Designing a minibinder against an XRE family transcriptional regulator

The chemical problem at this site is to cover nonpolar side chains while accommodating the polar groups among them. The target, an XRE family transcriptional regulator from Actinomycetota (possibly one domain of it), presents helices and loops where leucines and a cysteine lie beside exposed backbone and charged residues. All structures and binding effects here are inferred by computation, and none has been observed experimentally.

Target sequence: MPTRPSQNDPERVSAWAAHRRTVGDNIRRLRISCGLTQEALALQSGVTRNVLLAVEHGRRGLLYERLFDIADALGVPASRLLDSHNESGEGLRTADSGDSAQPL

Starting binder, 93 residues: SNELRRLIRRLMRRLEKMSGEKARIGRVQARTALKLYERFEASGGRDRKLLRHLEKLVRHMYRAFRKGAKKSDLKVIRILREMIRALKRIRNQ

This is the structural model for those sequences.
């Protein structure tokens, strides 16, 4: 199954967009919870403000090294930026079961 | 002179002794406040956008620590109030 960067499977491209949205939303939410402007996070992380803006809106990805820089600036492990947790009560597979450890 | 820098460092030392999510966020905010102030100083006090960002951050911290304040939060709140006063003096220069 040949895979060229410019001819990717539509499902994979869609998944990439969802990943970018997840990471961007997590960064934005954590930044706002810390009361930081995008400029302040840029200053602290060393990632430019323009890049942060694009990342937060899901318009571009990041090198994984930059994820660590942003996570450090936000005082969290990098895994918190990748987490697909429920953002506004939108459930993963367990919304109806609350926080119990039930299987799907 | 260096009043605000000393207050920020005092805030950092206090927050290092505290636990919980509010304290973790506070440590992030205090480190950022120090960097904003250092960049403001390096600009010779000319980059007023940095001062505005710093003031917003300090006021945000103040409101966050006052909400549901515990006895352990009182020292933080007092330091933040002093920082707000110091920022007002700098703004009026």
């Amino acid at each position: 199954m040949p895979t060229r960067p410019s001819q990717n499977d539509p499902e994979r491209v869609s998944a990439w967009a969802a990943h970018r949205r997840t990471v961007g939303d997590n960064i934005r939410r954590l930044r706002i919870s810390c009361g930081l402007t995008q400029e302040a996070l840029a200053l602290q992380s060393g990632v430019t403000r323009n890049v942060l803006l694009a990342v937060e809106h899901g318009r571009r990805g990041l090198l994984y090294e930059r994820l660590f820089d942003i996570a450090d600036a936000l005082g969290v492990p990098a895994s918190r930026l990748l987490d697909s947790h429920n953002e506004s009560g939108e459930g993963l597979r367990t919304a109806d079961s609350g926080d119990s450890a039930q299987p799907l | 002179s260096n009043e605000l820098r000393r207050l920020i460092r005092r805030l950092m030392r206090r927050l290092e002794k505290m636990s919980g999510e509010k304290a973790r966020i506070g440590r992030v905010q205090a480190r950022t406040a120090l960097k904003l102030y250092e960049r403001f100083e390096a600009s010779g006090g000319r980059d007023r956008k940095l001062l505005r960002h710093l003031e917003k951050l300090v006021r945000h911290m103040y409101r966050a620590f006052r909400k549901g304040a515990k006895k352990s939060d009182l020292k933080v709140i007092r330091i933040l109030r002093e920082m707000i006063r110091a920022l007002k003096r700098i703004r009026n220069q």

Binder helix 2 makes most of the starting contacts. Its Arg24, Gln29 and Arg31 hydrogen bond to target backbone, while Ile25, Val28, Thr32, Lys35, Leu36 and Arg39 cover a patch formed by target Cys34, Leu36, Leu43, Gln44 and Leu74. From binder helix 3, His53, Leu57 and His60 meet the target stretch between Gly35 and Glu39. Each mutant is built from and compared with the incumbent, the best design so far.

The first mutant changes arginine 14 to glutamine and histidine 60 to phenylalanine. Binder Arg14, in helix 1, has no lasting target contact, while His60 rests against target Gly35. Predicted affinity increases, and both mutations are carried forward. Phe60 spreads across target Ser33, Cys34 and Gly35, and Gln14 stays off the interface. The larger, less polar ring probably covers this helix end better, although its effect is not isolated.

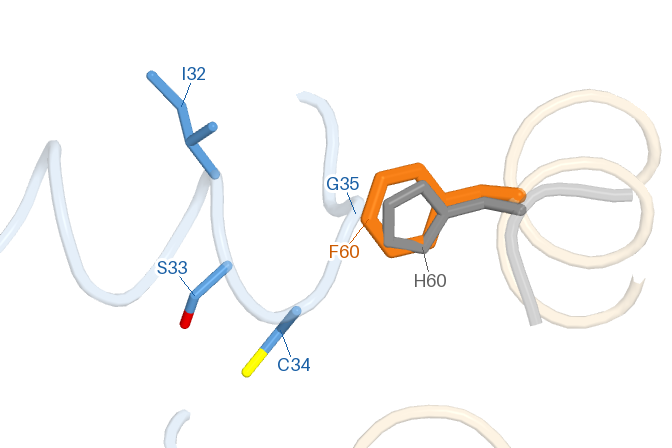
Histidine 60 to phenylalanine, with the old side chain gray, the new one orange, and target Ile32, Ser33, Cys34 and Gly35 blue. Each close-up shows one of several predicted models, with close polar atoms joined by dashes; only those that persist from model to model count as bonds in the text.

Next, isoleucine 25 to leucine is paired with leucine 57 to glycine. The old residues touch target Cys34 and Leu36, respectively. Predicted affinity decreases, so the incumbent stays. Leu25 still reaches target Cys34, but Gly57 makes no stable contact, and binder Gln29 trades its packing against target Cys34 for a hydrogen bond to the Gly35 backbone. The glycine is the likelier cause, since it removes nonpolar surface and tends to loosen helices.

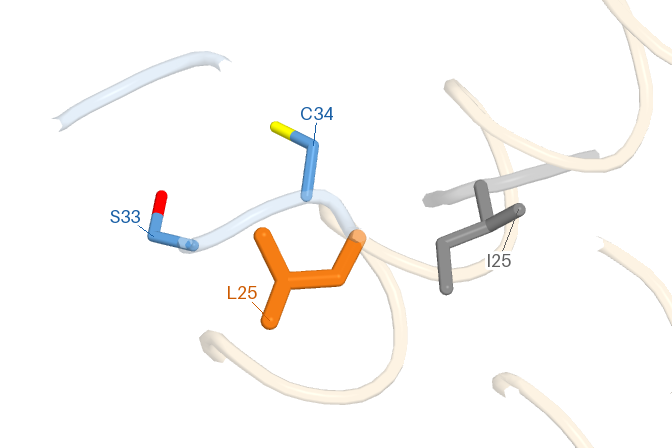
Isoleucine 25 to leucine, beside target Ser33 and Cys34.

In helix 2, a mutant changes arginine 31 to serine and lysine 35 to tyrosine. Arg31 hydrogen bonds to the backbone of target Asp72, and Lys35 lies along target Leu43 and Gln44. The result is a large decrease in predicted affinity. Ser31 loses the bond and only grazes target Gln44. Tyr35 keeps the lysine's partners, but binder Leu36 and Arg39 come away from target Leu43. Serine seems too short, and the ring may crowd its neighbors.

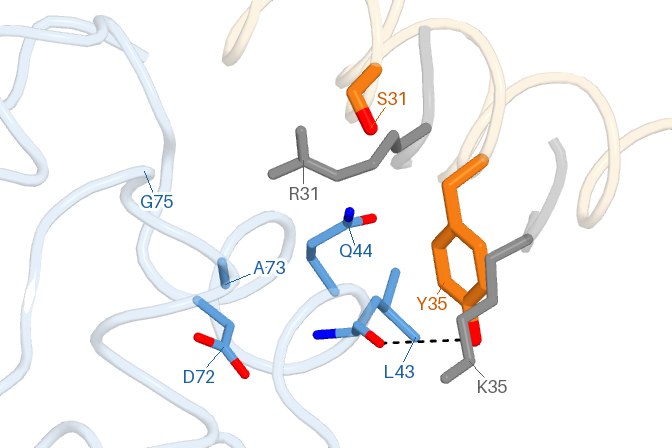
Lysine 35 to tyrosine and arginine 31 to serine, with target Leu43, Gln44, Asp72, Ala73 and Gly75.

Valine 28 to alanine comes with phenylalanine 60 to leucine. Val28 touches target Leu74, and Phe60 covers target Ser33 through Gly35. Predicted affinity decreases sharply. The mutant cannot be placed reliably on the target, so its contacts are unknown. Trimming nonpolar side chains on both interface helices may leave too little surface to seat the binder.

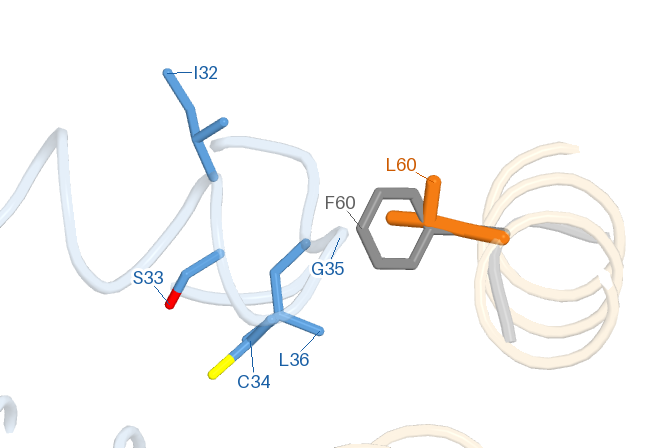
Phenylalanine 60 to leucine, overlaid on the earlier design's pose, with target Ile32 through Leu36.

Another mutant combines isoleucine 25 to arginine with histidine 53 to asparagine. Ile25 meets target Cys34, while His53 hydrogen bonds to target Thr37 and lies against it and Glu39. Here predicted affinity decreases. Arg25 touches target Ser33 and Cys34, and binder Lys49 gains a salt bridge to target Glu39, but Asn53 only skims the histidine's partners. Either the lost hydrogen bond or a charge beside the cysteine could be responsible.

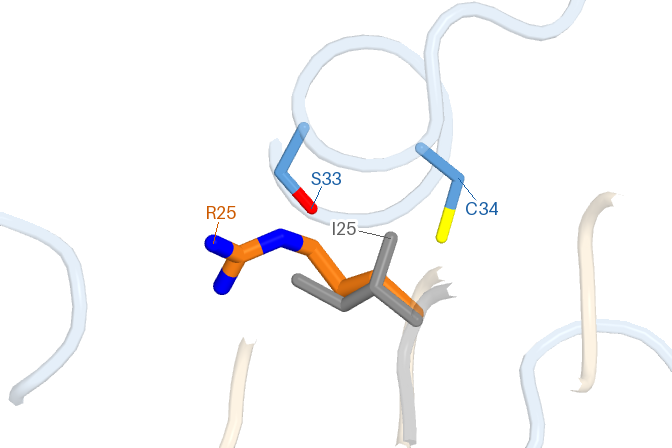
Isoleucine 25 to arginine, next to target Ser33 and Cys34.

The next mutations are lysine 49 to arginine in helix 3 and leucine 80 to alanine in helix 4. Neither old residue consistently touches the target in the incumbent. Predicted affinity increases, making this mutant the incumbent. Binder Arg49 forms a salt bridge with target Glu39, and binder Val28 regains contact with target Cys34, while Ala80 remains off the interface. Arginine's broad guanidinium group may hold the carboxylate more steadily than lysine does, though an indirect contribution from Ala80 is possible.

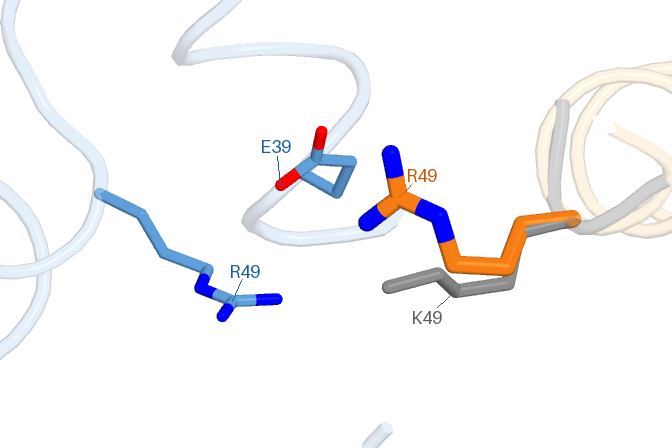
Binder lysine 49 to arginine, with the old binder overlaid on the new pose, near the target's Glu39 and its own Arg49.

Threonine 32 to valine is tried with histidine 53 to aspartate. Thr32 sits against target Leu36, and His53 engages target Thr37 and Glu39. Predicted affinity is essentially unchanged, and the incumbent is retained. Val32 touches target Leu36 and Gln44, Asp53 disengages, and binder Arg24 picks up target Val76. Both mutations may be tolerated, or a gain may offset a loss.

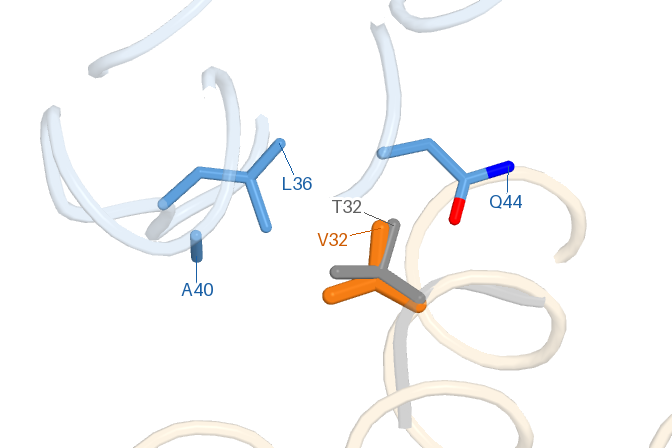
Threonine 32 to valine, with target Leu36, Ala40 and Gln44.

Within helix 3, histidine 53 to tyrosine accompanies phenylalanine 60 to leucine. The histidine contacts target Thr37 and Glu39, and the phenylalanine spans target Ser33 through Gly35. A decrease in predicted affinity follows. Tyr53 hydrogen bonds to target Glu39, but Leu60 merely brushes target Gly35. The binder shifts, and its Arg24 exchanges a hydrogen bond to target Gly75 for packing against Gly75 and Val76. Leucine probably cannot replace the flat ring, though tyrosine's bulk may also matter.

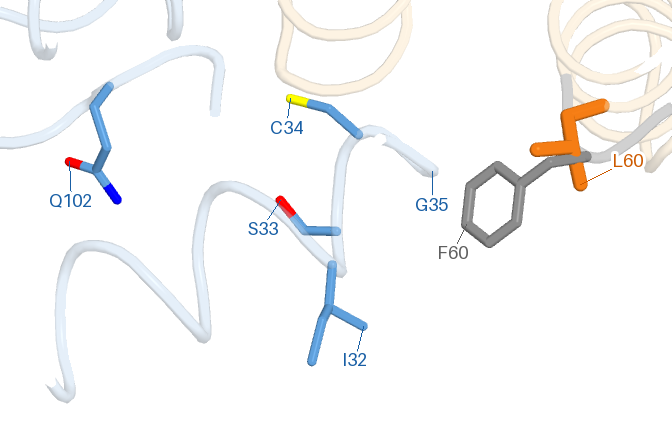
Phenylalanine 60 to leucine, near target Ile32 through Gly35 and Gln102.

The following mutant changes leucine 36 to phenylalanine and phenylalanine 60 to histidine. Binder Leu36 leans on target Leu43, and Phe60 on target Ser33 through Gly35. Predicted affinity decreases. Phe36 reaches target Ala40 as well as Leu43, while His60 touches target Gly35 and Leu104. Hydrogen bonds from binder Arg24 to target Gly75 and from binder His53 to target Thr37 disappear. Uncovering target Ser33 and Cys34 is a plausible cost, and Phe36 may also disturb the fit.

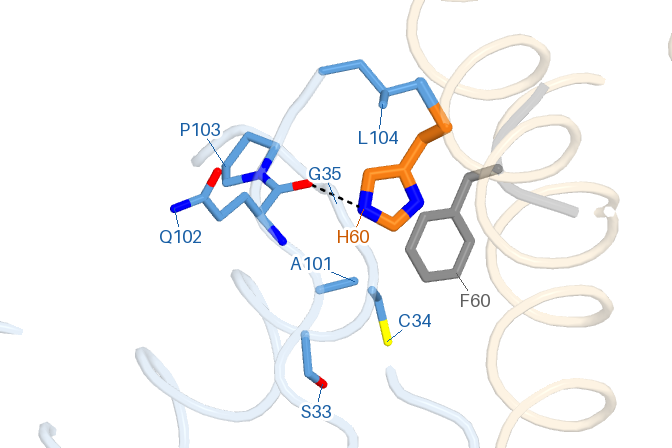
Phenylalanine 60 to histidine, with target Ser33 through Gly35 and Ala101 through Leu104.

Lysine 56 to asparagine is then combined with leucine 57 to methionine. Lys56 lightly touches target Thr37, and Leu57 rests on target Leu36. Predicted affinity decreases greatly. Asn56 has no persistent partner, Met57 only grazes target Gly35 and Leu36, and the hydrogen bonds to target Gly75 and Thr37 are again lost. Together with the glycine mutant, this suggests that leucine's branched shape matters at binder position 57, although neither mutant tests it alone.

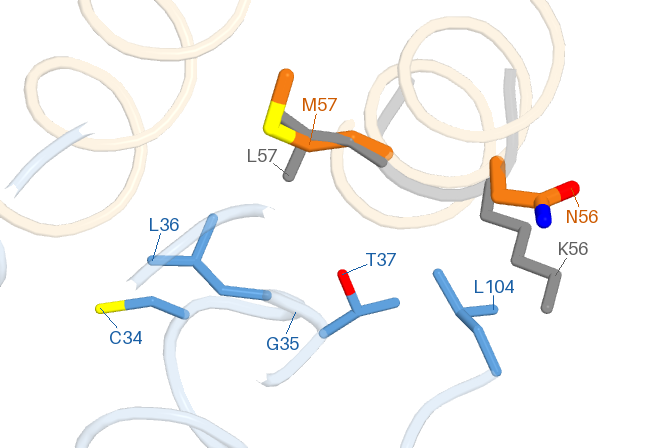
Leucine 57 to methionine and lysine 56 to asparagine, with target Cys34 through Thr37 and Leu104.

Glutamate 21 to glutamine and lysine 56 to glutamine alter residues in marginal contact with target Arg80 and Thr37, respectively. Predicted affinity holds about level, and neither mutation is kept. Gln21 loses its contact, while Gln56 still brushes target Thr37. These peripheral charges appear to contribute little.

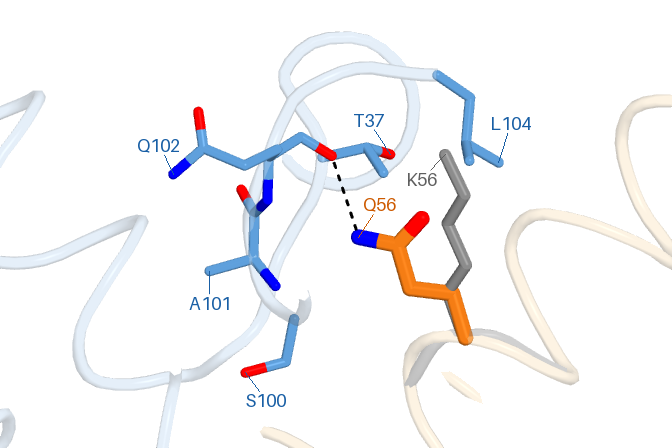
Lysine 56 to glutamine, with the old binder overlaid on the new pose, near target Thr37, Ser100, Ala101, Gln102 and Leu104.

Next come glutamate 21 to arginine and glutamine 29 to tyrosine. Glu21 just reaches target Arg80, whereas Gln29 lies against target Cys34 and hydrogen bonds to its backbone. There is a steep decrease in predicted affinity. No dependable arrangement of the complex emerges, so contacts cannot explain it. Tyrosine may not fit where the amide did, and Arg21 may repel target Arg80.

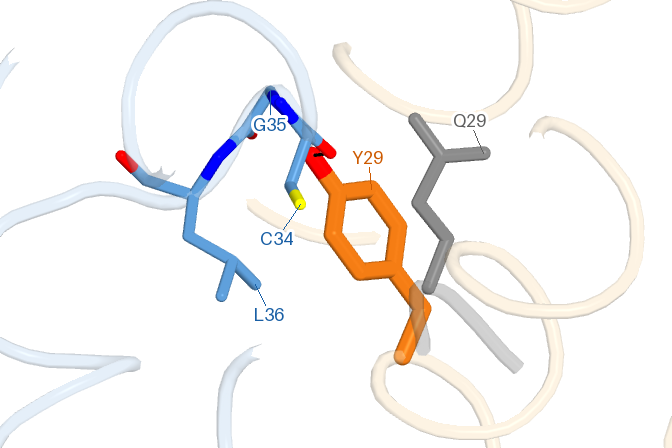
Glutamine 29 to tyrosine, beside target Cys34, Gly35 and Leu36.

Arginine 49 to lysine and phenylalanine 60 to histidine restore two starting residues. Binder Arg49 pairs with target Glu39, and Phe60 covers target Ser33 through Gly35. Predicted affinity decreases. Lys49 scarcely reaches the glutamate, and His60 retains only target Gly35. Because binder Gln14 and Ala80 are still present, this supports a contribution from Arg49, Phe60 or both.

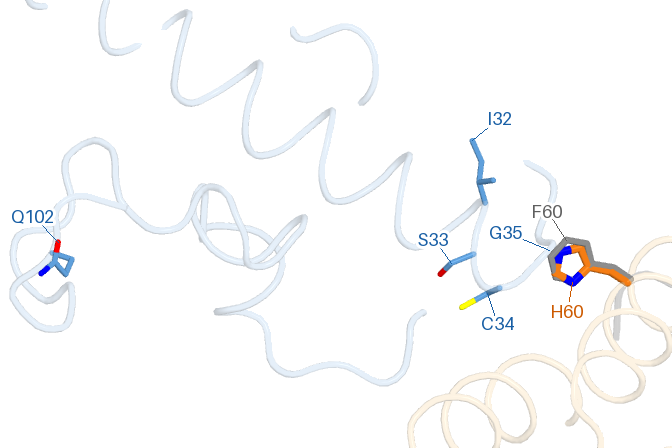
Phenylalanine 60 to histidine, near target Ile32 through Gly35 and Gln102.

Histidine 53 to asparagine returns, now with lysine 75 to glutamate. His53 contacts target Thr37 and Glu39, while Lys75, in helix 4, is off the interface. Predicted affinity shows little change, and the incumbent stands. Asn53 hydrogen bonds to both of the histidine's partners, and Glu75 makes no lasting contact. Asparagine can apparently serve here, which casts suspicion on Arg25 in the earlier pairing, although the incumbent has since changed.

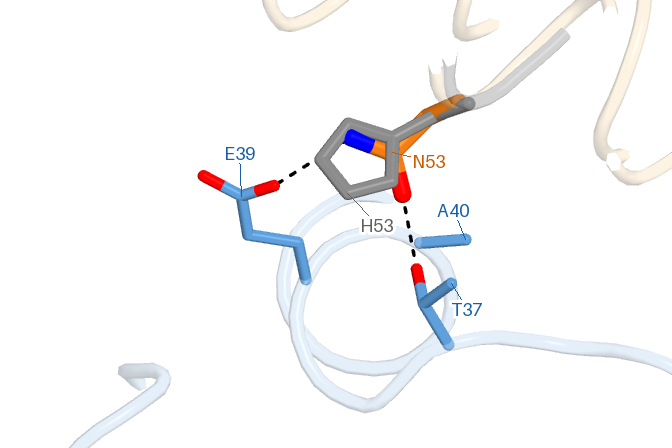
Histidine 53 to asparagine, with target Thr37, Glu39 and Ala40.

Another mutant carries arginine 39 to histidine and leucine 74 to arginine. Arg39 lies against target Leu43, and binder Leu74 has no regular target partner. Predicted affinity stays about the same, so neither is adopted. His39 preserves the leucine contact, and Arg74 remains uninvolved. Binder position 39 seems to supply covering surface, with little need for its charge.

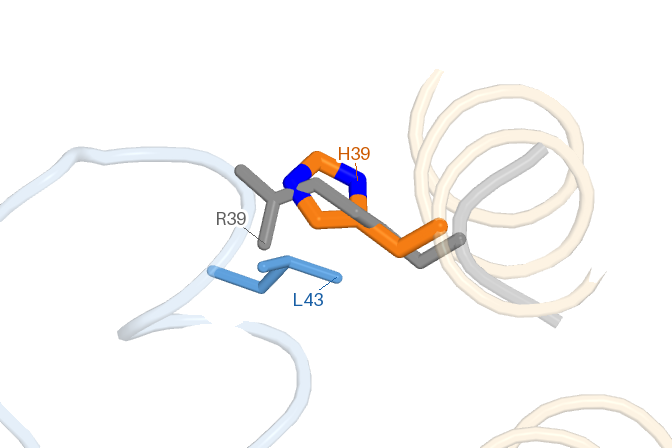
Arginine 39 to histidine, beside target Leu43.

Arginine 24 to proline is paired with leucine 36 to glutamate. Arg24 hydrogen bonds to the backbone of target Leu74 and Gly75, despite the nearby positive charge of target Arg80, and binder Leu36 touches target Leu43. Predicted affinity decreases by a wide margin. Pro24 disengages, Glu36 only skims target Ala40 and Leu43, and binder His53 loses target Thr37. Proline cannot donate hydrogen bonds and may distort helix 2, while glutamate brings charge to a nonpolar patch. Either could account for the loss.

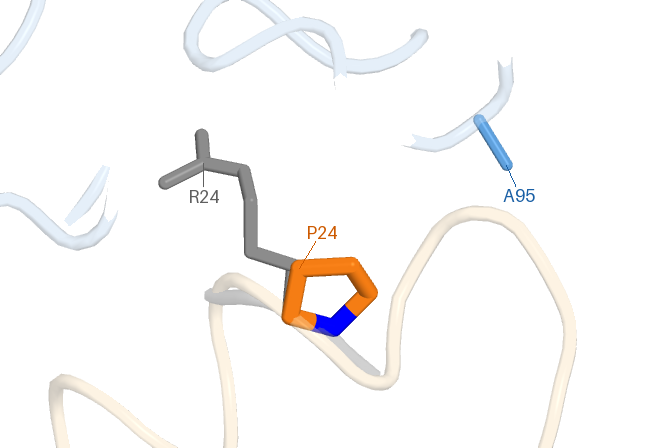
Arginine 24 to proline, with the old binder overlaid on the new pose and target Ala95 drawn.

The best design overall is the incumbent carrying arginine 14 to glutamine, lysine 49 to arginine, histidine 60 to phenylalanine and leucine 80 to alanine. Its predicted affinity increases greatly over the start, and its interface is modelled with confidence.

Final sequence: SNELRRLIRRLMRQLEKMSGEKARIGRVQARTALKLYERFEASGGRDRRLLRHLEKLVRFMYRAFRKGAKKSDLKVIRIAREMIRALKRIRNQ

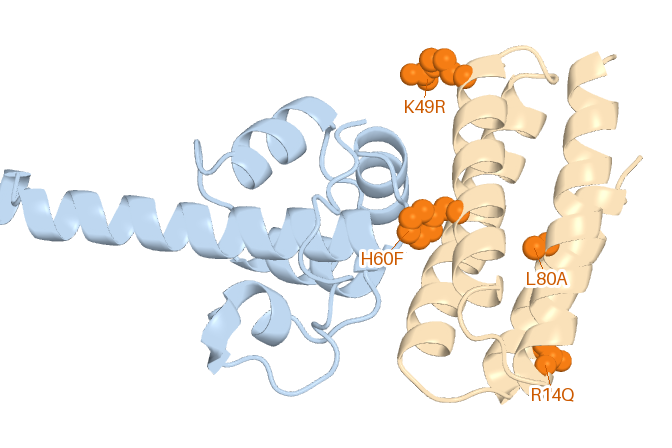
The final complex, with the target pale blue, the binder pale orange and side chains that differ from the start as orange spheres.

The predictions favor a binder that closely covers the target from Ser33 to Leu36, with phenylalanine at binder position 60 and leucine at 57. On helix 2, they favor nonpolar Val28 and Leu36 facing target Leu74 and Leu43, with long hydrogen bond donors, Arg24, Gln29 and Arg31, reaching target backbone. Arginine at binder position 49 complements target Glu39. Binder positions 32, 39, 53 and 56 appear to accept some substitutions.

Because the mutations come in pairs, these individual preferences remain inferences. The predictions disfavor shrinking the nonpolar contacts, placing charge against target Cys34 or Leu43, putting tyrosine at binder position 29 or 35, and introducing glycine or proline into the interface helices.